# Variants of a minibinder against cytidylate kinase

The target is cytidylate kinase from Sulfolobaceae.

Target sequence: MKIIISGPPGSGKSSVAKILSSKLSIKYVSAGLIFRDLAKRMNIDIVKLNKLAEDDFEIDKKIDLEMFKLIKSQDNVIIESHIGGWLFHNLSDLSIYLRAPLDVRAKRIASRDHISEDEAIIQIIKRERSHRERFLRYYGIDILDLSVFDLVINTSYLLPEDVADIILGVISRKNLHSALSH

Starting binder sequence: MTEREIIEEFALSLAESGHLLLMLRVLRSEGITPEQMIDFARRKYGPGSEEFRETKARMEAFFRKNM

Co-folded model of the target and the binder:
């Protein structure tokens, strides 16, 4: 069982992925963990690696290649990645996009990072505008096009446990329909 | 499997997923030519396979437009 959970910061993907990992007894890996591991192997701090990655395709390529190796090598894995669903949905059994309105995500990030909601909004808008433009121009990926995902969930009014239970229900339904078709 | 073969397999996966611009950027970054990529697909799928024919046609159409 290979599951990919994508979504912007503040959408709840990390919390949902951890709950699914626990309930399914499946290994959880985040793109952030891969990024931190790369920083360690290069013997540089993560702030410096983040800065390098803003302007260096080779850093992005290394992260994506490590993610590809991981997906190919594991029989069972839950992968949390903001954009990994577009790259790897064909290698997964289930691809999920978690979303929430900007104001909901800004409140979650402001609380998590101890910054103002206005600061969180500005950070989100700048990052997402730049990100969308870069991926569309250089990769041909429009990150506003969610059609590649098997499931899209608005998390605004749901607990992480509720979202996890919805996903488990979809998995159960897919298994039932596969058994009936064969 | 060699590191080169893993990179070629990644590039092929991108082509199969419809991410042809990203595939091209990976190929250029690694110094892999379009011909080498098609040759890898031939070896992976077999020259008479439907998978190879479809993948080759898709990549060649893209390379003509972007080269």
């Amino acid at each position: 069982m290979k599951i990919i959970i994508s979504g912007p910061p503040g959408s709840g993907k990390s919390s949902v992925a951890k709950i699914l990992s626990s309930k399914l007894s499946i290994k959880y890996v985040s793109a952030g963990l891969i990024f931190r591991d790369l920083a360690k192997r290069m013997n540089i701090d993560i702030v410096k690696l983040n800065k390098l990655a803003e302007d260096d395709f080779e850093i992005d390529k290394k992260i994506d290649l490590e993610m590809f190796k991981l997906i190919k090598s594991q029989d069972n894995v839950i992968i949390e990645s903001h954009i990994g669903g577009w790259l790897f949905h064909n290698l997964s059994d289930l691809s999920i996009y978690l979303r929430a309105p900007l104001d909901v995500r800004a409140k979650r990030i402001a609380s998590r990072d101890h910054i103002s909601e206005d600061e969180a909004i500005i950070q989100i808008i700048k990052r997402e505008r730049s990100h969308r433009e870069r991926f569309l121009r250089y990769y041909g990926i429009d990150i506003l096009d969610l059609s590649v995902f098997d499931l899209v969930i608005n998390t605004s009014y749901l607990l992480p446990e509720d979202v996890a239970d919805i996903i488990l229900g979809v998995i159960s339904r897919k298994n039932l329909h596969s058994a009936l078709s064969h | 499997m060699t590191e080169r073969e893993i990179i070629e397999e990644f590039a092929l996966s991108l082509a199969e997923s419809g991410h042809l611009l990203l595939m091209l950027r990976v190929l250029r970054s690694e110094g892999i030519t379009p011909e080498q990529m098609i040759d890898f697909a031939r070896r992976k799928y077999g020259p008479g396979s439907e998978e190879f024919r479809e993948t080759k046609a898709r990549m060649e159409a893209f390379f003509r437009k972007n080269m």

The structures and binding effects described here are plausible, but all are computed rather than measured.

## 1. R25→W

Relative to the starting design, R25→W weakens the predicted interaction. Binder R25, in helix 2, lies against target F57, whereas the tryptophan variant cannot be placed reliably on the target. A rigid indole may fit poorly where a flexible arginine is accommodated. The starting sequence remains the working design.

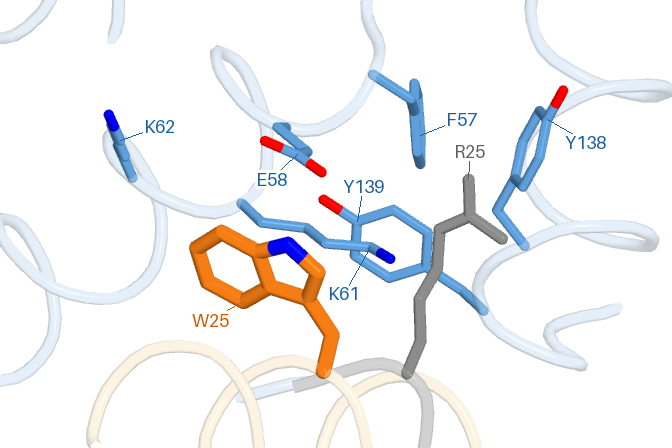
R25→W near target F57, E58, K61 and Y138, with the old side chain gray, the new one orange and target residues blue. Here and below, any dashes link polar atoms that lie close in one sampled model; only those that persist from model to model count as bonds in the text.

## 2. S13→R + E16→H

With S13→R + E16→H in place, modelled binding falls. In binder helix 1, S13 rests against target F68 and E16 grazes target N90. The variant has no dependable binding geometry and is dropped. Arginine may crowd F68, but neither change is tested alone.

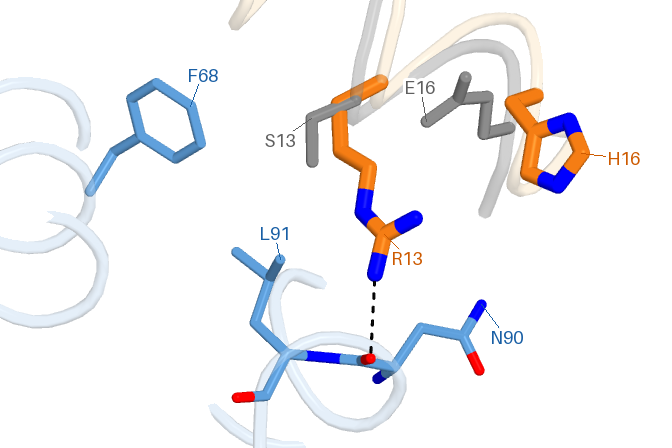
S13→R + E16→H with target F68, N90 and L91.

## 3. R25→P

If the binder is given R25→P, it is expected to bind worse. The arginine that meets target F57 is removed, and no well-defined complex emerges. Proline lacks a backbone amide hydrogen and may distort helix 2 here. R25 is retained.

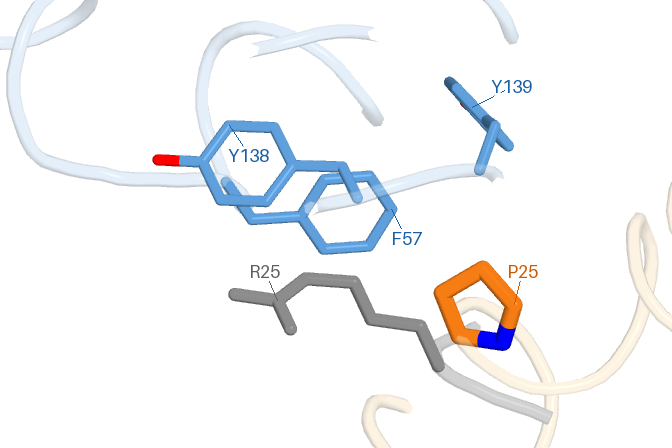
R25→P beside target F57, Y138 and Y139.

## 4. L21→P

Compared with the working design, L21→P leaves the predicted interaction about as strong. Binder L21 only brushes target R137 and G140, and proline makes no persistent contact. There is little to lose, and a position near the start of helix 2 probably tolerates proline better than one further in. The change is not adopted.

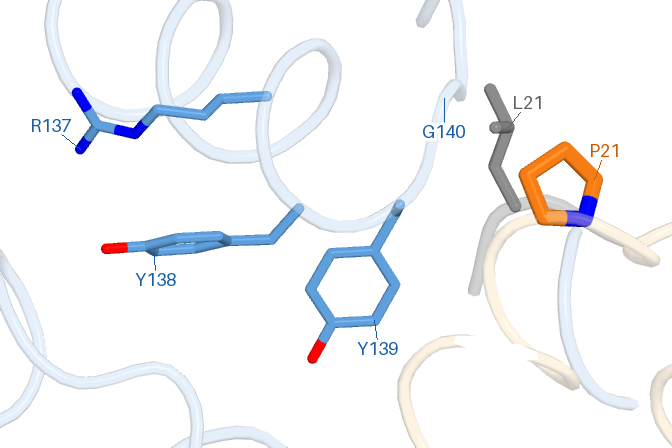
L21→P with target R137, Y138, Y139 and G140.

## 5. L22→V + R25→D

With L22→V + R25→D, computed binding declines. In helix 2, binder L22 contacts target F57 and Y139, and binder R25 also meets F57. The variant yields no trustworthy placement and is set aside. A short, negative aspartate may suit this aromatic surface poorly, although this variant cannot separate the two changes.

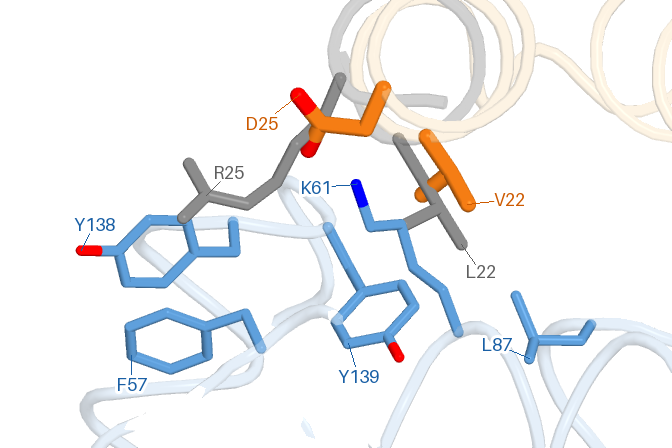
L22→V + R25→D among target F57, K61, L87, Y138 and Y139.

## 6. H19→E

Given H19→E, the binder is predicted to bind about as well as before. H19, in the loop between binder helices 1 and 2, hydrogen-bonds to the backbone of target W86 and touches W86, L87 and I141. Glutamate keeps only the L87 and I141 contacts. Meanwhile, binder S17 trades its hydrogen bond to target N90 for bonds to the L87 backbone and H89, which may offset the loss. The working design is unchanged.

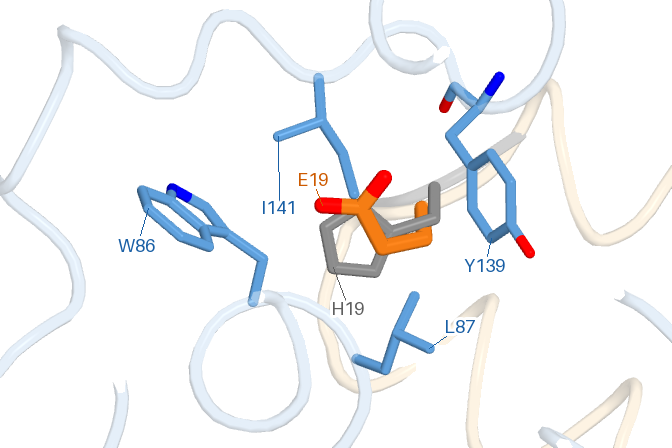
H19→E near target W86, L87, Y139 and I141.

## 7. R25→L

Relative to the working design, R25→L makes the modelled interaction neither clearly stronger nor weaker. Leucine sits against target F57 as arginine does, suggesting that a nonpolar side chain can supply this contact in the present background. The change is not carried forward.

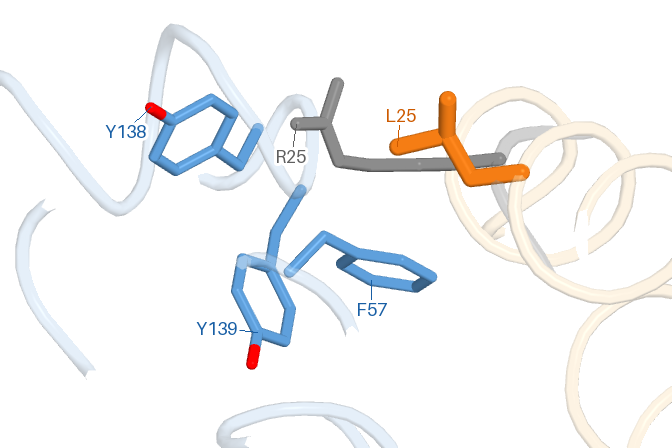
R25→L beside target F57, Y138 and Y139.

## 8. L22→V

With L22→V alone, predicted binding rises. Valine preserves the contacts with target F57 and Y139, and binder V26 now reaches F57 too. The smaller side chain may let helix 2 settle differently against that ring. The result also points to R25→D as the likely liability in variant 5. This variant becomes the working design.

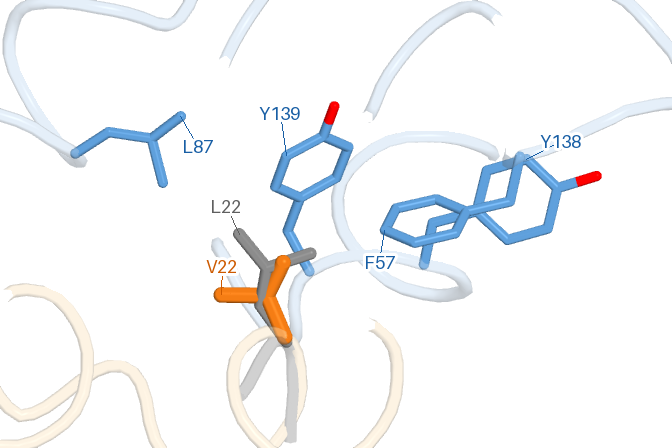
L22→V with target F57, L87, Y138 and Y139.

## 9. S29→K

If the working design receives S29→K, it is expected to bind far worse. Binder S29, in helix 2, hydrogen-bonds to target E58 and K61, while the lysine variant finds no reliable bound arrangement. A long cation could pair with E58, but plausibly crowds the site and repels K61. Serine stays.

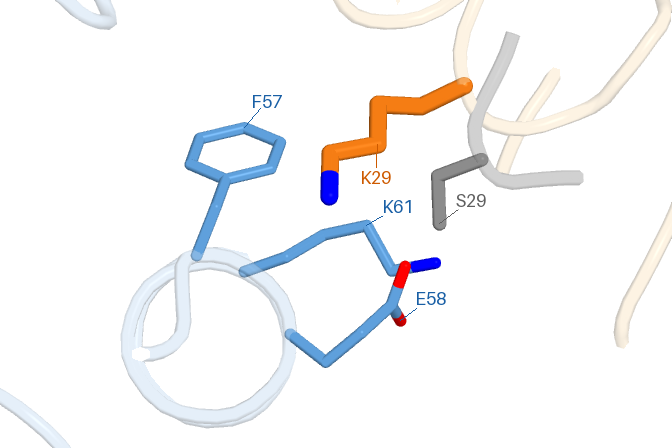
S29→K near target F57, E58 and K61.

## 10. R25→L

Against the working design, which now carries V22, R25→L weakens the computed interaction. Here binder R25 contacts target F57 and Y138 and hydrogen-bonds to the backbones of R137 and Y138. Leucine keeps the ring contacts, but its side chain cannot form those bonds, which may explain why a change tolerated in variant 7 now has a cost. A salt bridge appears between binder E9 and target K72, but the variant is not kept.

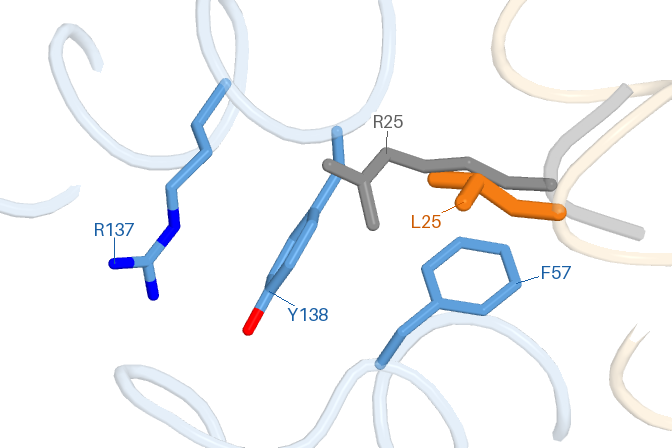
R25→L with target F57, R137 and Y138.

## 11. E30→Y

With E30→Y in place, predicted binding falls sharply. Binder E30, in helix 2, forms a salt bridge with target K61 despite lying near the negative E58. Tyrosine loses the bridge and only skims target L65. Binder I7, L21 and V22 also lose their respective contacts with target L65, Y139 and F57, although binder E9 pairs with target K72 and binder S29 leans on K61. The bridge from E30 may help position the whole binder, and the glutamate is retained.

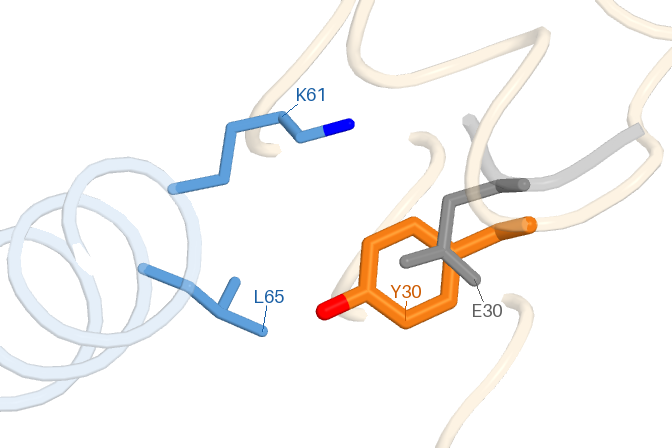
E30→Y beside target K61 and L65.

## 12. E9→D + H19→P

Given E9→D + H19→P, the binder is expected to bind better. In helix 1, D9 keeps the contact with target F68 and adds a salt bridge to K72. In the loop, P19 gives up target W86 but stays against L87 and I141.

Binder L14 now meets target L87, and binder S17 gains hydrogen bonds to the L87 backbone and H89. Binder I7 leaves target L65, and binder R25 loses its bond to the target R137 backbone. Proline may stiffen the loop in a useful shape, but neither change can be credited alone. Both join V22 in the working design.

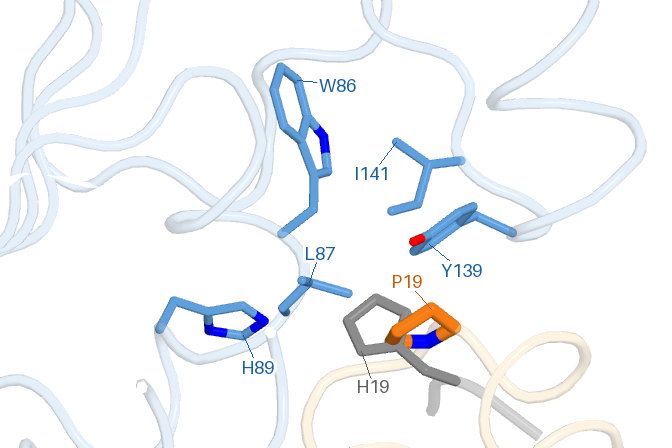
H19→P among target W86, L87, H89, Y139 and I141.

## 13. R25→I

Relative to the updated working design, R25→I makes the predicted interaction much weaker. Isoleucine still touches target F57 and Y138, but binder V22 and V26 both lose F57, and binder S29 loses its hydrogen bond to target E58. Branching close to the backbone may shift helix 2 and disturb these neighbours. The change is discarded.

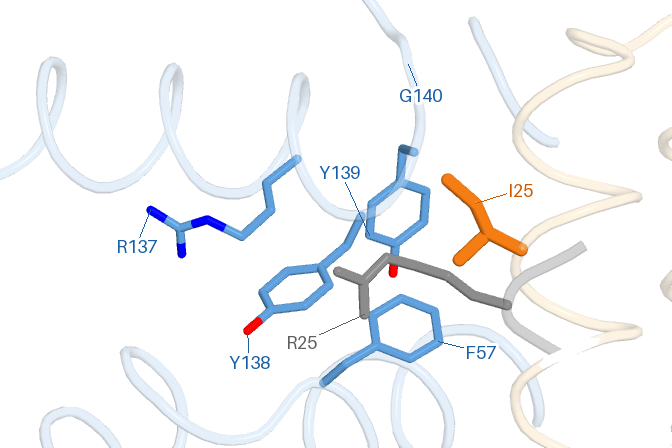
R25→I with target F57, R137, Y138, Y139 and G140.

## 14. D9→E + R25→E

With D9→E + R25→E, modelled binding drops steeply. Binder E9 preserves both the target F68 contact and the K72 salt bridge, whereas binder E25 keeps target F57 but loses Y138. Binder V22 and V26 come away from F57, and S17 loses its bond to the target L87 backbone, while binder I6 and I7 gain target F68 and L65, respectively. The pattern suggests that a carboxylate at position 25 is the main cost, though it is not isolated. Neither change is kept.

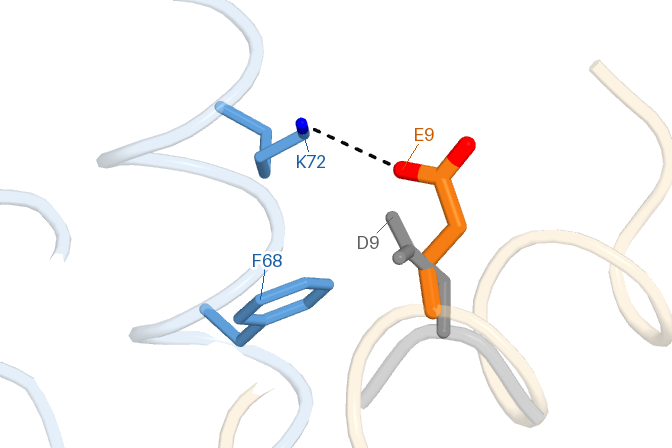
D9→E beside target F68 and K72.

## 15. V22→L

If the binder is given V22→L, it is predicted to bind better. The restored leucine contacts target F57 and Y139, as valine does, and adds a backbone-to-backbone hydrogen bond with Y139. Binder S29 replaces V26 against F57, and the salt bridge from binder E3 to target K69 is lost. The preference is opposite to that in variant 8, possibly because D9 and P19 alter how the binder sits. L22 is carried forward.

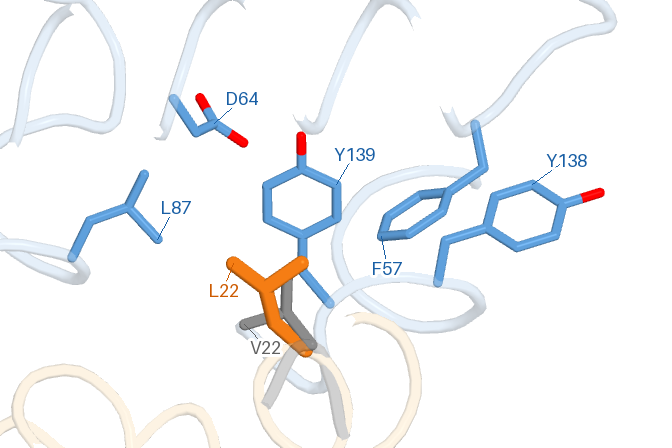
V22→L with target F57, D64, L87, Y138 and Y139.

## 16. S17→T + P19→L

Compared with the working design, S17→T + P19→L weakens the computed interaction. Binder S17, at the end of helix 1, hydrogen-bonds with target L87, H89 and N90, whereas threonine makes only glancing contact with these and W86. Binder L19 keeps proline's contacts with target L87 and I141.

Elsewhere, binder L14 loses target L87 and binder L21 loses target Y138 and Y139, although binder E3 and I7 regain target K69 and L65. An added methyl group or a looser loop could disrupt the hydrogen bonds, and the variant does not distinguish the two. Neither change is adopted.

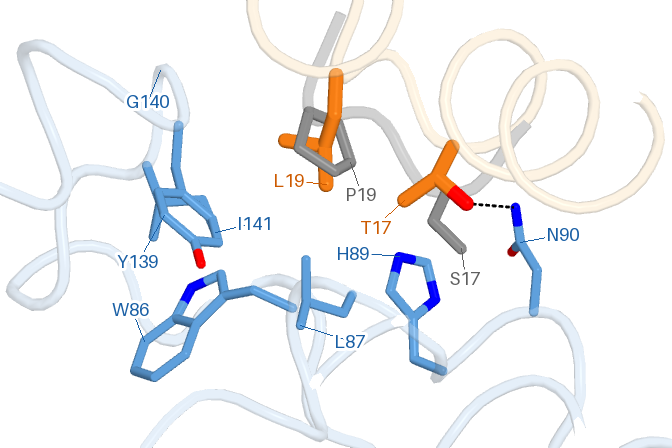
S17→T + P19→L near target W86, L87, H89, N90 and I141.

## Final design and interface preferences

Variant 15 ranks highest, with the sequence: MTEREIIEDFALSLAESGPLLLMLRVLRSEGITPEQMIDFARRKYGPGSEEFRETKARMEAFFRKNM

It differs from the start by E9→D + H19→P, has a confidently modelled interface and is predicted to bind far better.

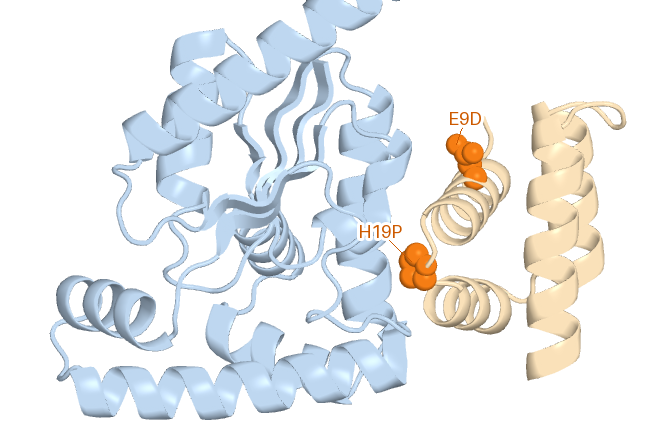
The final complex, with the target pale blue, the binder pale orange and the side chains from E9→D + H19→P as orange spheres.

In binder helix 1, the predictions favor an acid at position 9 facing target K72, and serines at 13 and 17 near target F68 and the L87–N90 segment. Binder F10, never varied, lays an aromatic ring against target D64, L65, F68 and F88. Proline at binder position 19 is favored together with D9 and covers target L87 and I141.

In helix 2, they favor an aliphatic residue at position 22 against target F57 and Y139, with leucine preferred once D9 and P19 are present. They also favor arginine at 25 along target F57 and Y138, serine at 29 bonding to target E58 and K61, and glutamate at 30 pairing with K61.

The predictions argue against tryptophan, proline, isoleucine and probably acids at binder position 25, where leucine is tolerated only in the starting background. They also disfavor lysine at 29, tyrosine at 30, and the pairs S13→R + E16→H and S17→T + P19→L.